# Editing a minibinder against a GIY-YIG catalytic domain

Our target was a bacterial GIY-YIG catalytic domain protein.

Target sequence: MDPGPRRGDGGMMEKKFWVYMLASKEYGTLYIGVTSDLKKRIWEHKSKVAEGFTEKYDVQNLVWFEEHQNAESAITREKQMKEWKREWKLNRIKDMNPEWRDLYEDICK

Starting binder: MEMAIDALESVEPGDTFSIDNDEYQFSVSWMRGEDEDGEYSYLDAFVRKGDREIRVSGRYSDDEEVEAALKEFVAALEALQ

Backbone model:
Amino acid sequence: MDPGPRRGDGGMMEKKFWVYMLASKEYGTLYIGVTSDLKKRIWEHKSKVAEGFTEKYDVQNLVWFEEHQNAESAITREKQMKEWKREWKLNRIKDMNPEWRDLYEDICK
Amino acid sequence: MEMAIDALESVEPGDTFSIDNDEYQFSVSWMRGEDEDGEYSYLDAFVRKGDREIRVSGRYSDDEEVEAALKEFVAALEALQ
């Protein structure tokens, strides 16, 4: 049985979206963003060549992320999170990443 | 509030993000949509500091109008300081 019809047939192969948080340090400044390409976006945040404001202010460590099946879901989630108290965001980070490790190496495997 | 102002200078269509620290909470969302009359742009940006909030939210027909709204928002942030 050839599974070929399931690959590349119209728009049913949905690309993924990500809501993520960067931190400058443990309990530091947080940046919350949305992207369709998490590896590339975090690389851009770390790049001196791009000269972005997150690099300028050292808000570059990936400390939390969440996968979504479409853009609307990710944007809705980010819209909720931007209204959260800082303490609630910090608690989400502690749940996933209590050591505040830079998760970038983990997603690059 | 320097980081928020710097961030606003680099915002582009399709961007949605926020910054959170001990002094203020900042957010911007510049999205595009489509309705029966065609494409539109939507901007929602705010800063909260203490019990104060400055916010801009609206629909716009083109990017130049969004850029003008962002410029006014930056001016309001600078005046808040």

Every structure here was predicted, and every binding outcome was computed from those models rather than measured.

## 1. D6->S + A7->L + R48->Q

We began with D6->S + A7->L + R48->Q, and predicted binding was weaker. On the binder's first helix, D6 had formed a salt bridge with target K56 and a hydrogen bond to target Y57, while A7 had rested against target F53. Serine only grazed Y57, and leucine lost the F53 contact. On the third strand, glutamine gave up the salt bridge between binder R48 and target E83. Any of these losses could have mattered, and the starting design remained the running best.

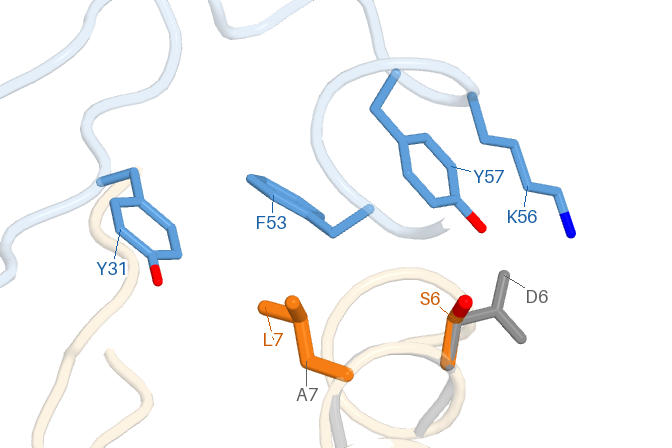
D6->S + A7->L near target Y31, F53, K56 and Y57, with old side chains in gray, new ones in orange and target residues in blue. Throughout, dashed lines are the polar contacts of just the one model drawn; only those that persist from model to model count as bonds in the text.

## 2. N21->Y

N21->Y, in the loop after the binder's first strand, was predicted to be harmful. Both side chains lay against target T29, but next door, binder D20 lost its salt bridge and packing with target R86. Farther off, binder M3 lost touch with target V59. Perhaps the bulky ring disturbed how the loop sat, and N21 stayed.

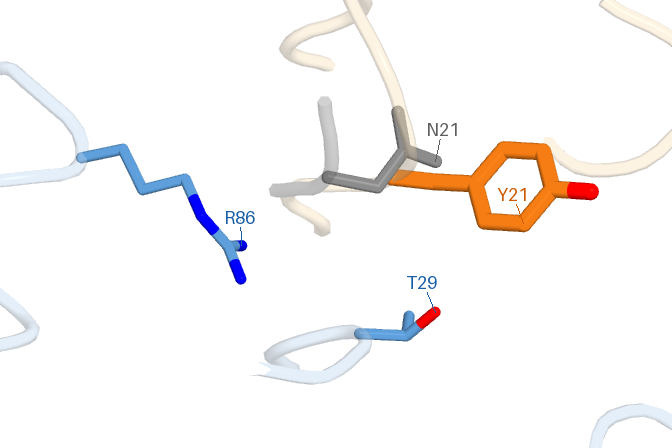
N21->Y with target T29 and R86.

## 3. D20->K

With D20->K, on the first strand, predicted binding became far weaker. The aspartate had paired its backbone with that of target L30 and formed salt bridges with target R86 and K89. The variant could not be placed reliably, so we had no new contacts to inspect. Repulsion between the lysine and those positive neighbors was a reasonable suspect, and the edit was dropped.

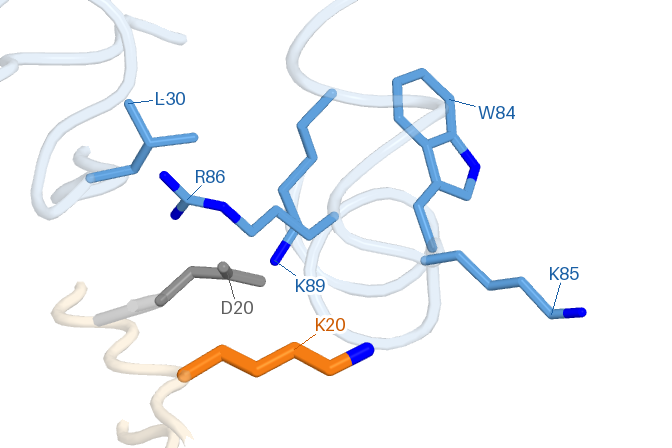
D20->K with target L30, W84, K85, R86 and K89.

## 4. S27->E

On the second strand, S27->E was predicted to be severely damaging. Serine had hydrogen-bonded to target K82. Glutamate still touched K82 but traded that bond for a salt bridge with target K89. Meanwhile, binder S18 lost its backbone pairing with target I32, and binder M3 left target V59. The longer side chain may have pushed the binder out of position, costing more than a salt bridge could repay. The running best was unchanged.

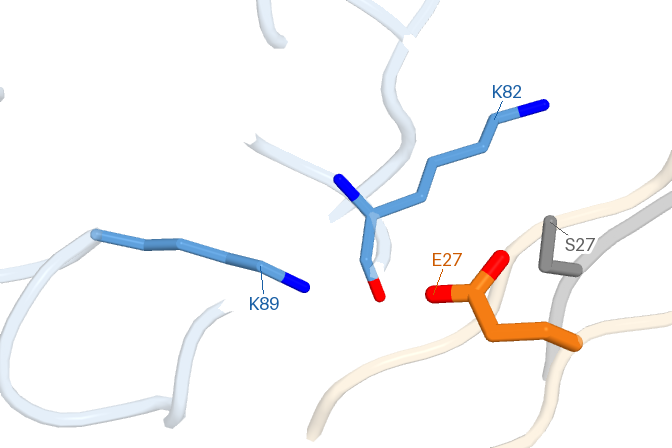
S27->E with target K82 and K89.

## 5. M3->V + F17->M + M31->L

Next came M3->V + F17->M + M31->L, which made predicted binding much weaker. From the helix, M3 had reached across target T29, F53, T54, Y57 and V59, whereas the shorter valine reached only F53 and Y57. On the first strand, the F17 ring had nestled against target Y31 and F53, and methionine made only glancing contacts. Neither residue at binder position 31, on the second strand, engaged the target steadily.

Thinner hydrophobic packing seemed the likely cause, despite some new contacts elsewhere, but no single edit could be blamed. None was kept.

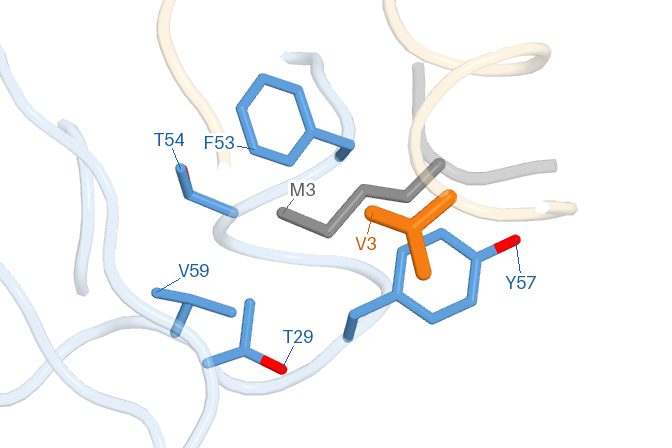
M3->V with target T29, F53, T54, Y57 and V59.

## 6. D20->T

Back on the first strand, D20->T was predicted to be helpful. Threonine preserved the backbone hydrogen bonds to target L30 and R86. The salt bridges with target R86 and K89 disappeared, leaving packing against R86 and a hydrogen bond to K89, and the backbone of binder V28 gained a bond to target K82.

Why might giving up salt bridges help? Exposed ones often contribute little, and threonine's beta-branched shape suits a strand, so it may have supported the backbone pairing. This variant became the running best.

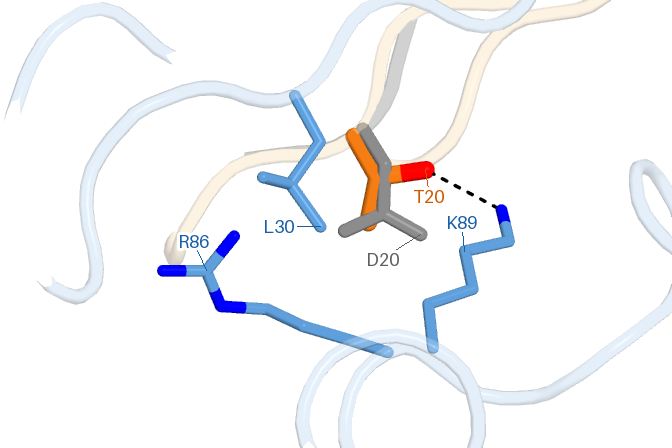
D20->T with target L30, R86 and K89.

## 7. Q25->H

Predicted binding weakened when Q25->H was added. From the second strand, glutamine had hydrogen-bonded to the backbones of target K82 and W84. Histidine held on to K82 and found target K89, but lost W84, and binder F46 came away from target E83. The rigid ring probably could not reproduce the flexible amide's geometry, and Q25 was retained.

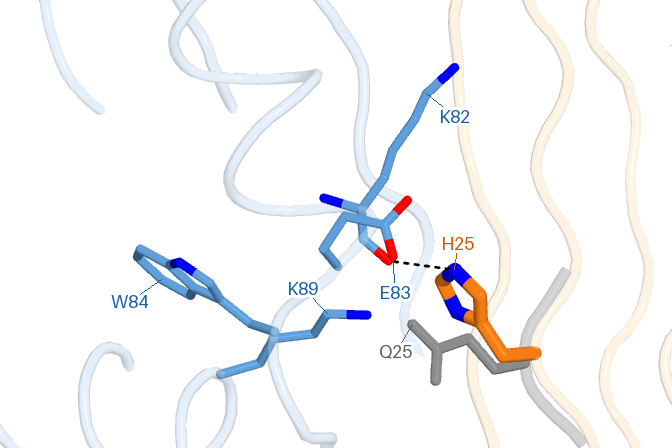
Q25->H with target K82, E83, W84 and K89.

## 8. E2->D + V28->I + G33->K

The combination E2->D + V28->I + G33->K was predicted to be advantageous. Near the start of the helix, E2 had only brushed target Y57, and the shorter aspartate settled against it. On the second strand, isoleucine kept valine's backbone hydrogen bond to target K82, while binder position 33 had no lasting target contact before or after.

Closer contact with Y57 may have helped, as might replacing a flexible glycine in a strand, but we could not divide the credit. All three edits entered the running best.

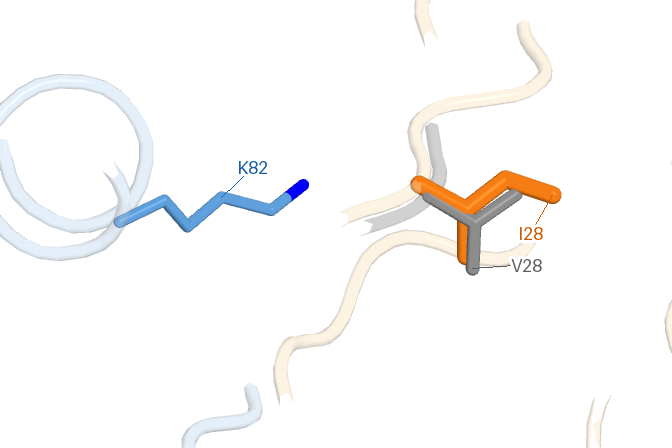
V28->I with target K82.

## 9. S27->G

S27->G gave stronger predicted binding. In the running best, this second-strand serine had leaned on target K82, which glycine scarcely touched. Binder F46 now packed against K82, and binder T16 reached target I75. There were apparent costs, too: binder F17 lost a backbone hydrogen bond to target E78, and binder K33 approached the similarly charged target K79.

Removing the side chain may have let the surrounding sheet settle closer, which would also fit the poor result with the larger glutamate. G27 was carried forward.

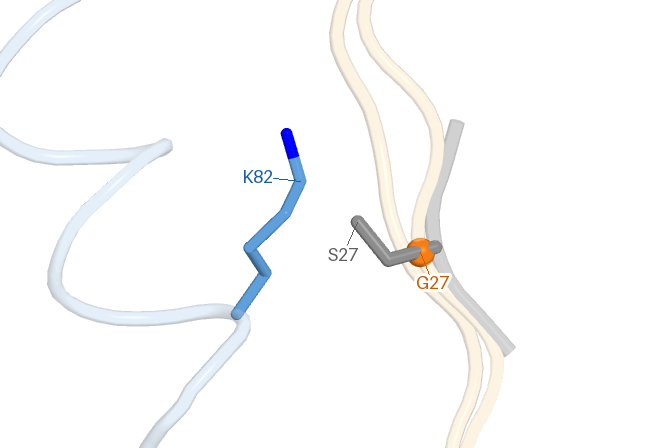
S27->G with target K82.

## 10. T20->L

We then saw T20->L, which was predicted to be harmful. Leucine maintained the first strand's pairing with target L30 and lay against target R86 and K89, but the backbone hydrogen bond to R86 was gone. Extra nonpolar bulk apparently suited this charged corner less well than a compact, polar side chain did. Threonine stayed.

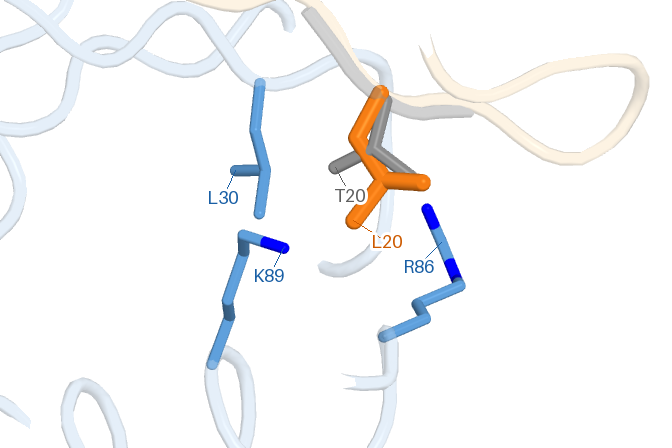
T20->L with target L30, R86 and K89.

## 11. D6->G + Q25->M + R48->P

For D6->G + Q25->M + R48->P, predicted binding was far weaker. The original side chains had all made polar links: D6 to target K56 and Y57, Q25 to the target backbone at K82 and W84, and R48 to target E83. Their replacements lacked that chemistry, and glycine in a helix or proline in a strand can also destabilize a fold. With no trustworthy model of the complex, those explanations remained conjecture, and the variant was discarded.

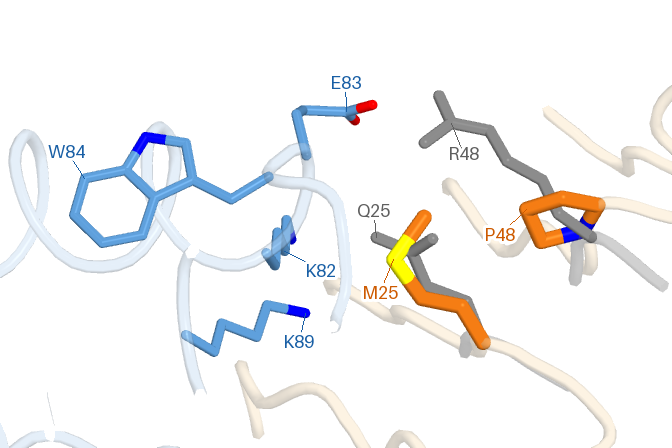
Q25->M + R48->P with target K82, E83, W84 and K89.

## 12. F46->I

A single edit on the third strand, F46->I, was predicted to be highly damaging. Phenylalanine had lain across target K82 and E83, and with isoleucine no dependable binding arrangement emerged. A broad ring can cover the hydrocarbon portions of charged side chains, and the smaller, branched isoleucine probably could not supply that surface. The running best kept F46.

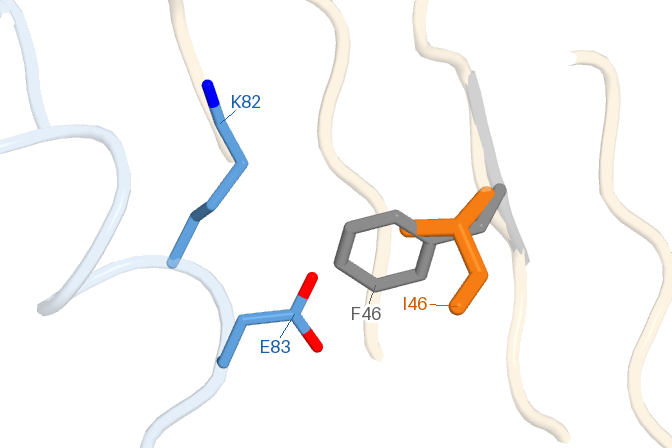
F46->I with target K82 and E83, the variant superimposed on the earlier design's pose.

## 13. N21->E

N21->E left predicted binding much weaker. This loop position still touched target T29, but binder T16, back along the first strand, lost its packing against target V34 and I75. The local contacts did not explain so large a drop. As with tyrosine, a longer side chain may have shifted the neighboring strand, and asparagine again remained.

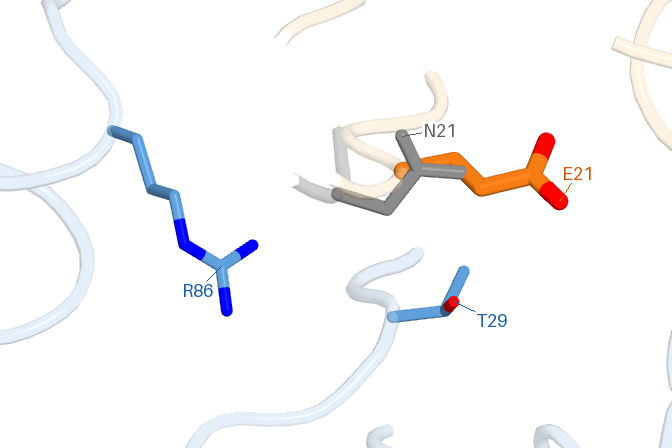
N21->E with target T29 and R86.

## 14. D6->N

On its own, D6->N was predicted to be very harmful. Aspartate had tied the helix to target K56 by a salt bridge and to target Y57 by a hydrogen bond and packing. Asparagine, similar in size but neutral, made no steady contact, and the binder adopted a different pose. Unlike the earlier combinations, this variant isolated position 6, suggesting that its negative charge helped locate the helix. D6 stayed.

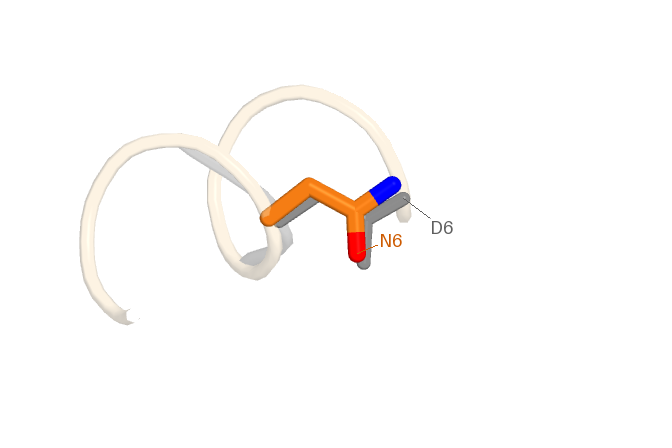
D6->N with the old binder superimposed on the new pose and no target residue near enough to draw.

## 15. K33->R

K33->R was predicted to be tolerated, with essentially no change in binding. The second-strand lysine had sat near the positive target K79, whereas arginine had no consistent target partner. Losing that pairing brought no clear gain, so the repulsion was probably minor. The running best retained lysine.

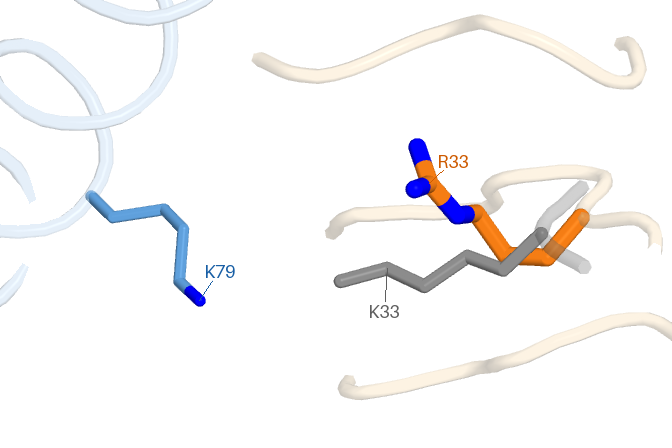
K33->R with target K79.

## 16. M3->E + T20->D + Q25->E

With M3->E + T20->D + Q25->E, predicted binding was far weaker. On the helix, glutamate kept methionine's contacts with target F53 and Y57 but lost target T54 and V59, placing a charge against a largely hydrophobic patch. Binder D20 regained its salt bridges with target R86 and K89, although it had already fared worse than threonine. Binder E25 bonded to the backbone of target R86 instead of K82 and W84, and binder T16 lost target V34 and I75. Each edit plausibly contributed, and none was adopted.

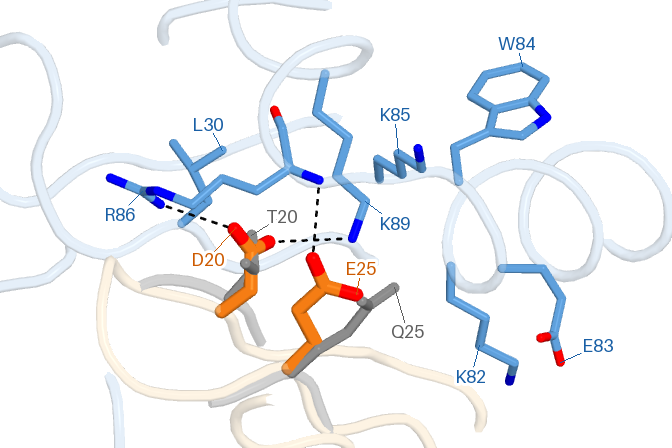
T20->D + Q25->E with target L30, K82, W84, R86 and K89 among the residues drawn.

## What the predictions favored

The overall best was variant 9, which carried E2->D + D20->T + S27->G + V28->I + G33->K relative to the start. Its interface was modelled with confidence, and its predicted binding was far stronger than the starting design's.

Final binder: MDMAIDALESVEPGDTFSITNDEYQFGISWMRKEDEDGEYSYLDAFVRKGDREIRVSGRYSDDEEVEAALKEFVAALEALQ

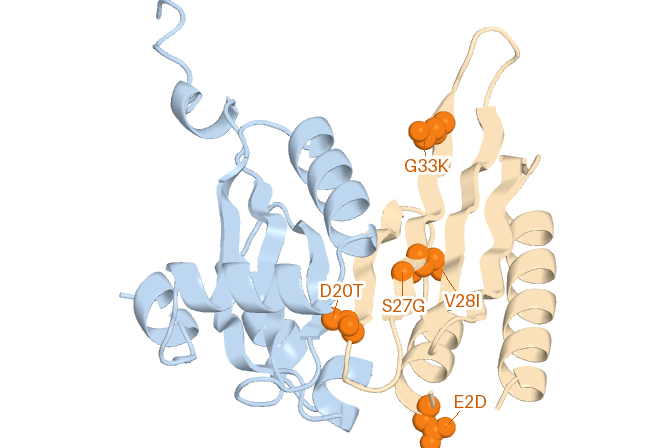
The whole final complex, with the target in pale blue, the binder in pale orange and side chains that differ from the start as orange spheres.

So what did this target want? First, the predictions favored a binder strand paired through the backbones of S18 and T20 with target I32 and L30. Compact, polar threonine was the best residue tried at position 20, and asparagine beat both larger replacements at 21.

Second, they favored designs that covered the target patch around Y31, F53 and Y57 with the binder's long M3, small A7 and aromatic F17, although those positions were only edited in combinations. Beside that patch, the case for a negative D6 facing target K56 was more direct.

Third, they favored a close fit around target K82 and E83, with glycine at binder position 27, an aromatic ring at 46 and glutamine at 25 bonding to the target backbone. Binder R48 and R55 supplied salt bridges to target E83, though neither was tested alone.

The things to avoid in the binder were positive charge or nonpolar bulk at 20, larger residues at 21 and 27, a neutral residue at 6 and loss of the ring at 46. In these predictions, a new salt bridge did not make up for a disturbed fit around it.